Q: What chemical problem does this site on a bacterial ABM domain-containing protein pose for a nanobody?

A: It mixes greasy patches with charged side chains, many of them glutamates, across helices and strands. A binder has to cover the nonpolar surface without burying charges or backbone polar groups unpartnered. Every structure and effect on binding here is a computed prediction, not a measurement.

Q: These are the sequences, numbered sequentially rather than by an antibody scheme.

Target: MILRLWRTRIVLARESEYQRFANERSLPMFRSQSGFLGLYFSGSGEERVVVTVWTSGSAAEALEVSPTYLSTVAAIQEQGFLRPPQSVEVLEIQGTTFPT

Starting nanobody: DVQLVESGGGLVQPGGSLRLSCAASGDLSNVVVTGWYRQAPGKQRELVATITREGVAVYADSVKGRFTISRDNAKNTVYLQMNSLRPEDTAVYYCNAKTFRLNRPSEFYWGQGTLVTVSS

Modelled complex:
């Protein structure tokens, strides 16, 4: 399994617009991707992180070239509430556990 | 490392056309998306168009129908055909390349930019 971390800063006064975009546009886009297993939207202050979980490295790579993903990237950047720095990390999950 | 060199910027009248080129060199094996961004004076850098290695193109809403991104894999060159230019298209246009590597940060490479001025 693969962990993907996307990080950004935002204009804090526009946090509600960011969250609306995340829930209404980004989430349906991620749910449409083959090999998507789940996500966390998180952050503090001006910092935001989107954590997504994928079945394989091939699934995470397919996201990067997906037309729906690339369209979503263009749309969020046109909103104007994102601030640098931005980063993406793609990591192998080496272990996991959740309480039941 | 990836090196990107833009060319083709200049002065053009409203309604005119211009073609930008981005020549890529270096280690291109991990580049998955190449694209064009622009930055107008006093504004943030914004995405214009992207194209995948397989030729799948995506456009910002502001340029859709007027701009076309294409690539020549033999020359490792990406083009932006800009038609029906407007004064609001005036900006420095930057070529960008994004990599994908497992267990590594994604890398973003930028060219130095080429100026496009649209004025009557």

The best design so far serves as the baseline. What does P105Y do in CDR3?

A: It ranks about level, so the baseline stays. The binder's Pro105 only grazes target Val88 and Glu89. Tyrosine lies against target Ser87 and Glu89 and hydrogen-bonds to the latter, while binder Arg104 gains a backbone hydrogen bond with target Val90. These additions bring no clear advantage here.

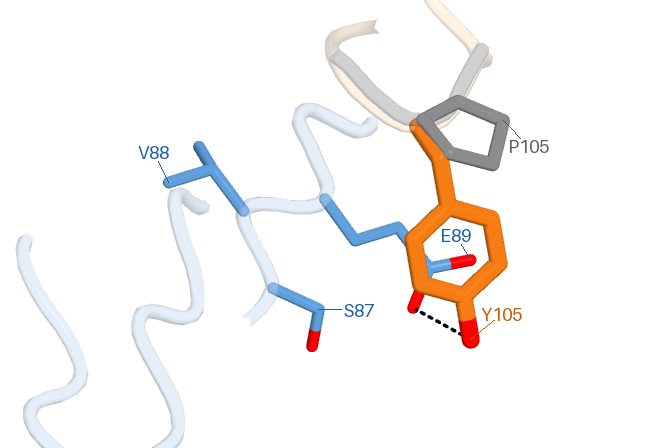
P105Y beside target Ser87, Val88 and Glu89, with the old side chain gray, the new one orange and target residues blue. Each close-up shows one of several predicted models, with close polar atoms joined by dashes; some don't hold up in repeat predictions, and the text doesn't count them.

Q: What about F100L+R101H+L102Y, also in CDR3?

A: That ranks far worse. In the baseline, binder Phe100 bridges target Ala60, Glu61 and Glu64 on a helix and Val90 on a strand. Binder Leu102 meets target Ile2, Val90 and Glu92, while Arg101 hardly engages. The variant cannot be placed reliably, so its contacts are unknown.

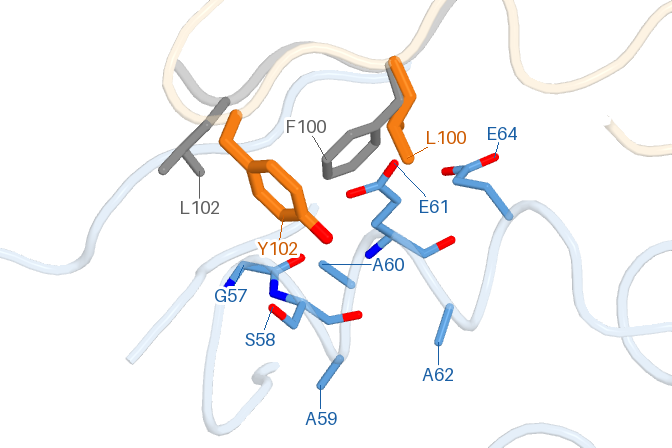
F100L and L102Y laid onto the earlier pose, near target Ala60, Glu61 and Glu64.

Q: And V32L+V58I, in CDR1 and CDR2?

A: The ranking is essentially unchanged, as is the baseline. Binder Leu32 keeps target Val65 and also reaches Glu61. Binder Ile58 keeps target Pro67 and Leu70 but gives up Ser71, and binder Leu102 loses target Ile2. The larger aliphatic groups seem to trade one contact for another.

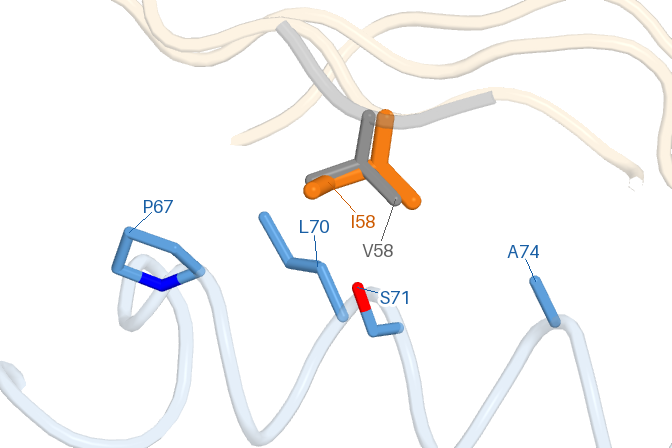
V58I beside target Pro67, Leu70 and Ser71.

Q: How does N103R+R104Y fare in CDR3?

A: It ranks worse. Binder Asn103 hydrogen-bonds to both the backbone and side chain of target Glu92. Arginine substitutes a salt bridge, keeping the backbone bond to target Val90, and position 104 makes only glancing contact either way. Asparagine's short amide may fit better than an opposite charge, though the edits are not separated.

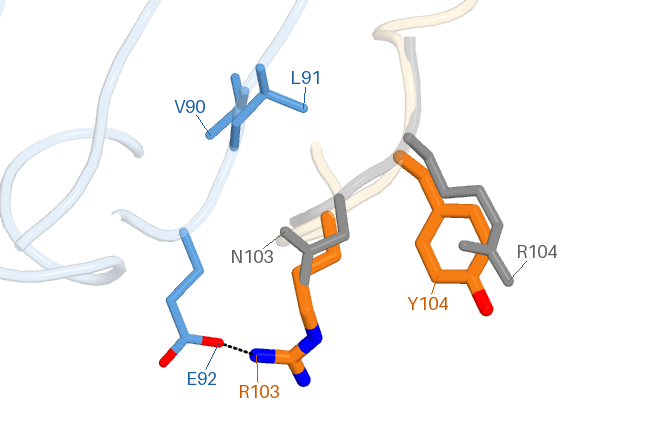
N103R and R104Y near target Val90, Leu91 and Glu92.

Q: What comes of L102I+S106A+F108Y in the same loop?

A: This design ranks better and becomes the baseline. Binder Ile102 retains target Ile2 and Glu92 but leaves Val90. Binder Ala106 preserves serine's packing and backbone bond with target Val88, which Tyr108 now brushes. These small shifts do not explain the gain or single out an edit.

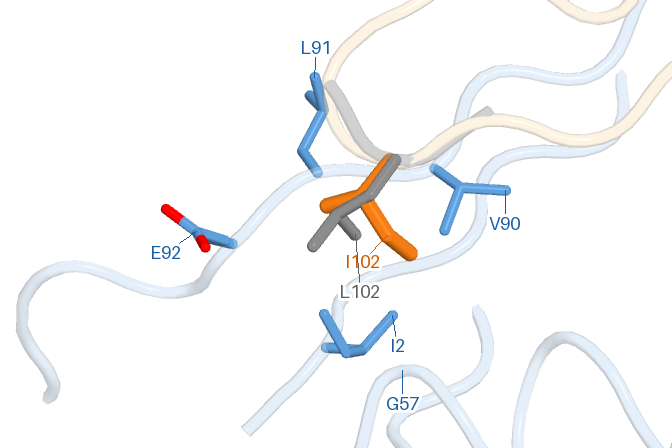
L102I among target Ile2, Val90 and Glu92.

Q: What does P105Y do on this baseline?

A: Now it ranks better and is carried forward. Tyrosine again replaces proline's light touch with packing against target Ser87 and Glu89 and a hydrogen bond to Glu89. Binder Arg104 gains its backbone bond with target Val90, and framework Gln44 regains a hydrogen bond to target Arg83. The ring and hydroxyl plausibly suit this polar strand surface, but their benefit depends on the surrounding sequence.

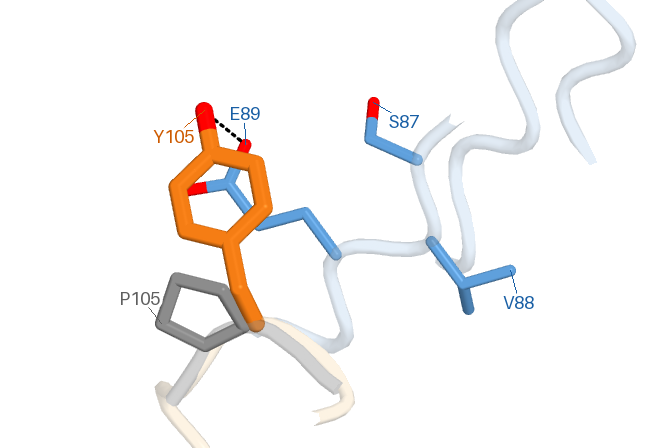
P105Y beside target Ser87, Val88 and Glu89.

Q: How about V58T+F100Q?

A: The result ranks far worse, with no trustworthy binding position. Binder Val58 had rested against target Pro67, Leu70 and Ser71, and Phe100 between helix and strand. Both edits bring polar groups to largely nonpolar contacts, which could be costly to bury.

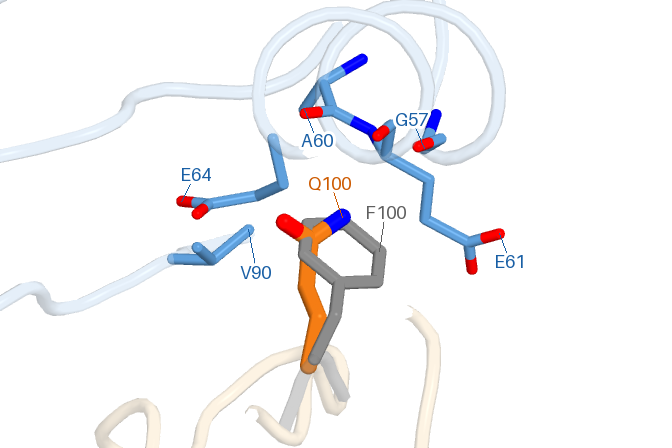
F100Q near target Ala60, Glu61, Glu64 and Val90.

Q: And T52N+Y108E, in CDR2 and CDR3?

A: It too ranks far worse. Binder Asn52 touches target Val65 as threonine did, but Glu108 loses tyrosine's slight contact with target Val88. Binder Val32 gains target Glu61, while Val33 loses target Leu70, Val56 loses target Pro67, and Gln44 loses its bond to target Arg83. The disturbance appears to spread across the interface.

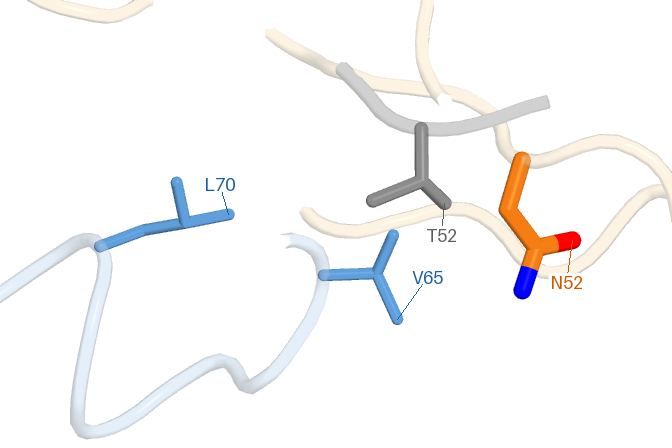
T52N near target Val65 and Leu70.

Q: Where does V56I+K98P+F100Q land?

A: It ranks far worse than the baseline, and its placement is uncertain. Binder Val56 had covered target Pro67, and Lys98 had formed a salt bridge with target Glu64 despite the nearby positive target Arg4. Proline removes that charge and may distort the base of CDR3, while Phe100's ring is also gone.

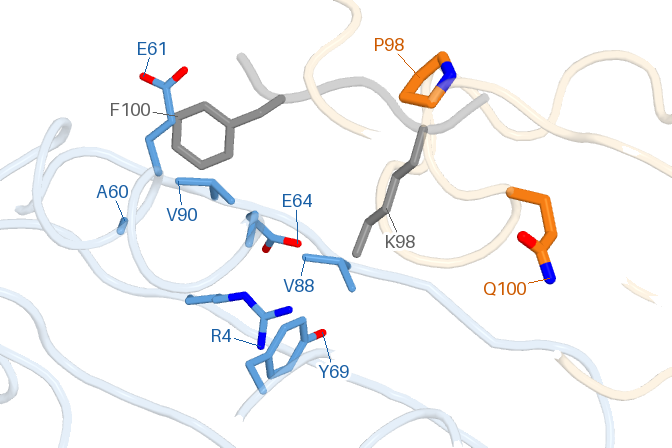
K98P and F100Q laid onto the earlier pose, near target Arg4, Glu64 and Val90.

Q: What happens with T50S+V58Q in CDR2?

A: The pair ranks far worse. Binder position 50 skims target Leu70 before and after, and Gln58 keeps target Pro67 and Leu70 but loses Ser71. Binder Arg53 gains a salt bridge with target Glu61, yet framework Gln44 and Asp61 lose hydrogen bonds to target Arg83 and Glu78. An amide may suit this greasy patch less well than valine.

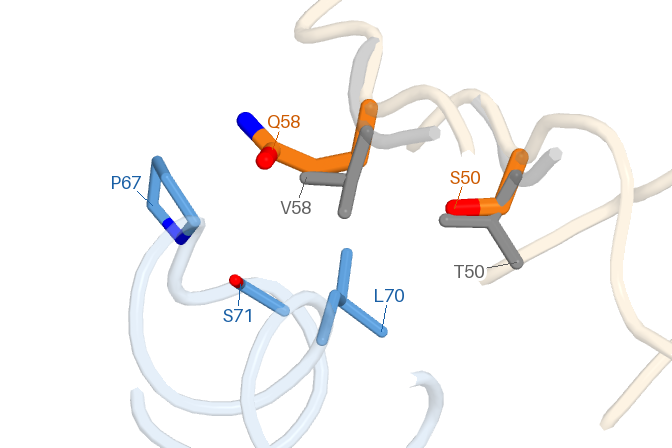
T50S and V58Q near target Pro67, Leu70 and Ser71.

Q: What about N103G+Y108A?

A: Together they rank far worse. Binder Gly103 keeps the backbone bond with target Val90 but none of asparagine's contacts with Glu92. Binder Ala108 no longer reaches target Val88, and Lys98 loses its salt bridge to target Glu64. Trimming these side chains may loosen CDR3.

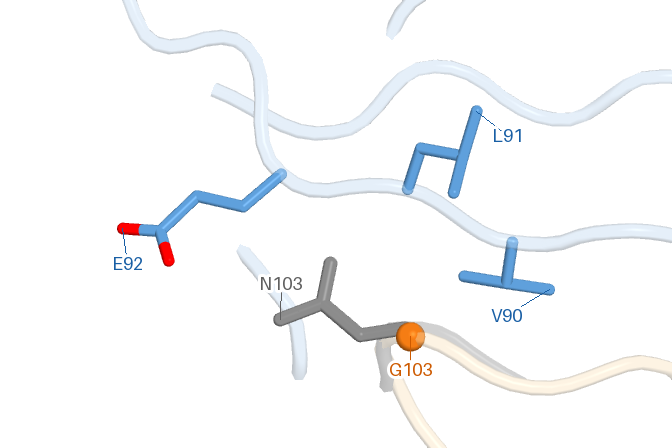
N103G near target Val90, Leu91 and Glu92.

Q: And N30R+E54K, in CDR1 and CDR2?

A: This one ranks better and takes over as the baseline. Neither position contacts the target consistently, before or after, and binder Val58 loses target Ser71, so contacts do not account for it. Added positive charge might complement the glutamate-rich site at a distance.

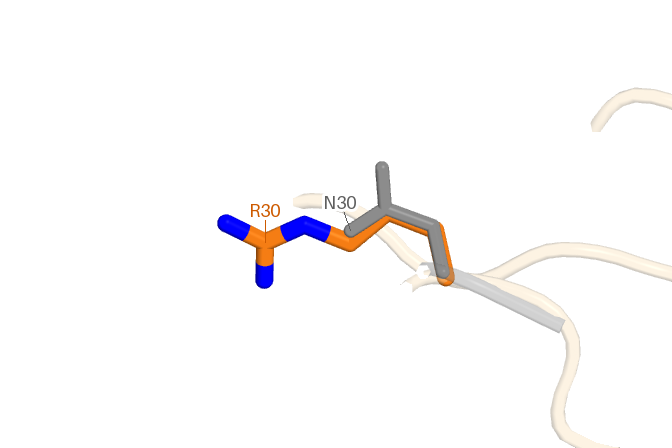
N30R, with no target residue close enough to be drawn.

Q: How does V33P+R101N+Y105V compare?

A: It ranks far worse, and no dependable complex emerges. Binder Val33 and Arg101 had only marginal contacts, while Tyr105 lay against target Ser87 and Glu89. Valine cannot supply tyrosine's hydrogen bond to Glu89, and proline could reshape CDR1, so the cause remains open.

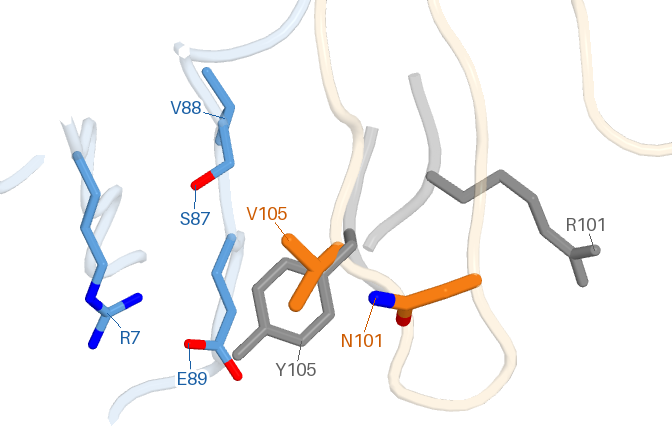
R101N and Y105V, with target Arg7, Ser87, Val88 and Glu89.

Q: What does F100L+Y108F do?

A: Despite the conservative chemistry, it ranks far worse. Binder Leu100 still meets target Glu61, Glu64 and Val90 but misses Ala60. Binder Phe108 drifts off target Val88, which Ala106 now nestles against. Leucine may underfill the ring's space, though the lost hydroxyl at 108 could also matter.

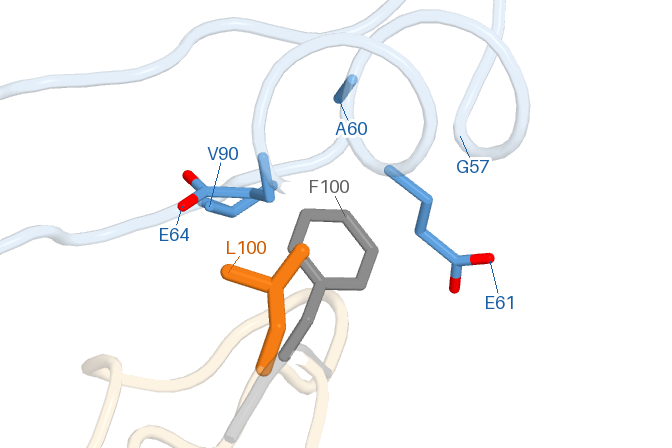
F100L among target Ala60, Glu61, Glu64 and Val90.

Q: And F100R+Y105H?

A: That design ranks far worse, without a credible docking position. Arginine might seem suited to target Glu61 and Glu64, but binder Phe100 packs against them and nonpolar Ala60 and Val90, so shape may matter more than charge. Histidine also has less reach than binder Tyr105 toward target Glu89.

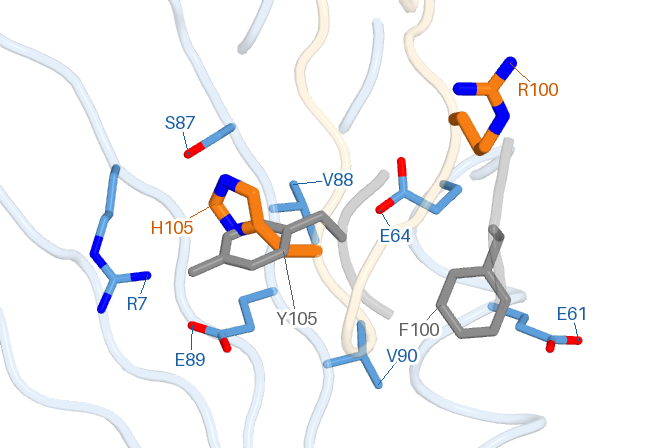
F100R and Y105H near target Glu61, Glu64, Glu89 and Val90.

Q: What of F100L+R104H+Y105L?

A: It ranks far worse. Binder Leu100 again misses target Ala60, while His104 retains the backbone bond with target Val90. Binder Leu105 touches target Glu89 but loses the hydrogen bond and Ser87. Binder Ala106 gains packing with target Val88, and Asn103 loses packing with target Glu92. Replacing both rings probably weakens the fit.

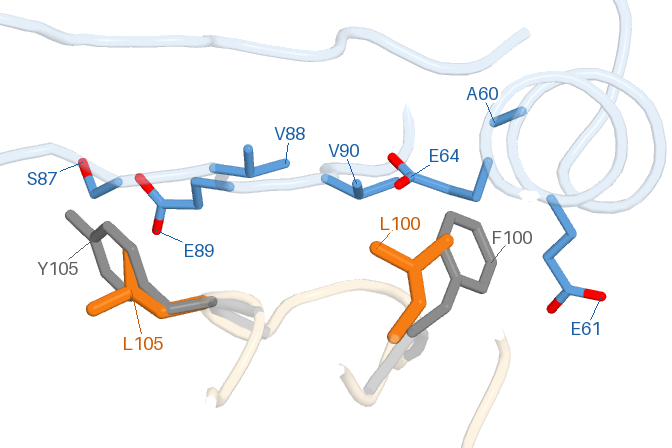
F100L and Y105L near target Ala60, Glu64, Ser87 and Glu89.

Q: Which design is best overall?

A: The one carrying N30R+E54K+L102I+P105Y+S106A+F108Y. It ranks far better than the start, with a confidently predicted interface.

Final nanobody: DVQLVESGGGLVQPGGSLRLSCAASGDLSRVVVTGWYRQAPGKQRELVATITRKGVAVYADSVKGRFTISRDNAKNTVYLQMNSLRPEDTAVYYCNAKTFRINRYAEYYWGQGTLVTVSS

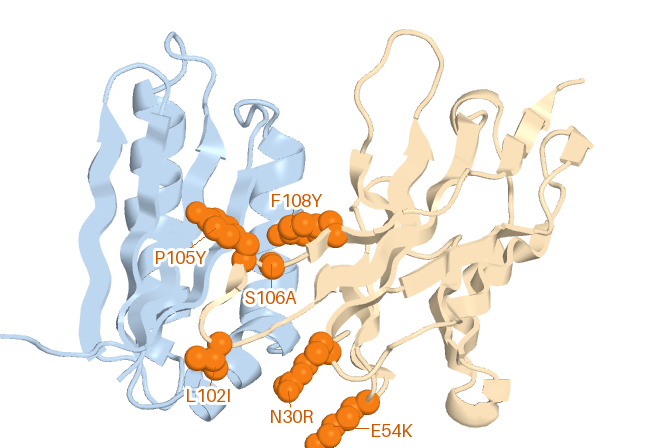
The whole final complex, with the target pale blue, the binder pale orange and side chains that differ from the start as orange spheres.

Q: What does this target want from a binder?

A: The predictions favor a CDR3 that pairs with the target's strand, through backbone bonds from binder positions 103 and 104 to Val90 and from 106 to Val88. They favor phenylalanine at binder 100 between helix and strand, an aliphatic group at 102 against target Ile2, and asparagine at 103 for target Glu92. Tyrosine at 105 suits target Glu89, and lysine at 98 pairs with target Glu64.

In CDR2, binder Thr52, Val56 and Val58 offer compact, mostly nonpolar surfaces to target Val65, Pro67 and Leu70. Framework Gln44, Leu47 and Asp61 meet target Arg83, Ala74 and Glu78, and added positive charge at binder 30 and 54 is favored as a pair.

The predictions argue against replacing binder Phe100, Asn103, Tyr105 or Tyr108, or making position 58 polar. Those edits always come with others, so each one's individual cost is uncertain.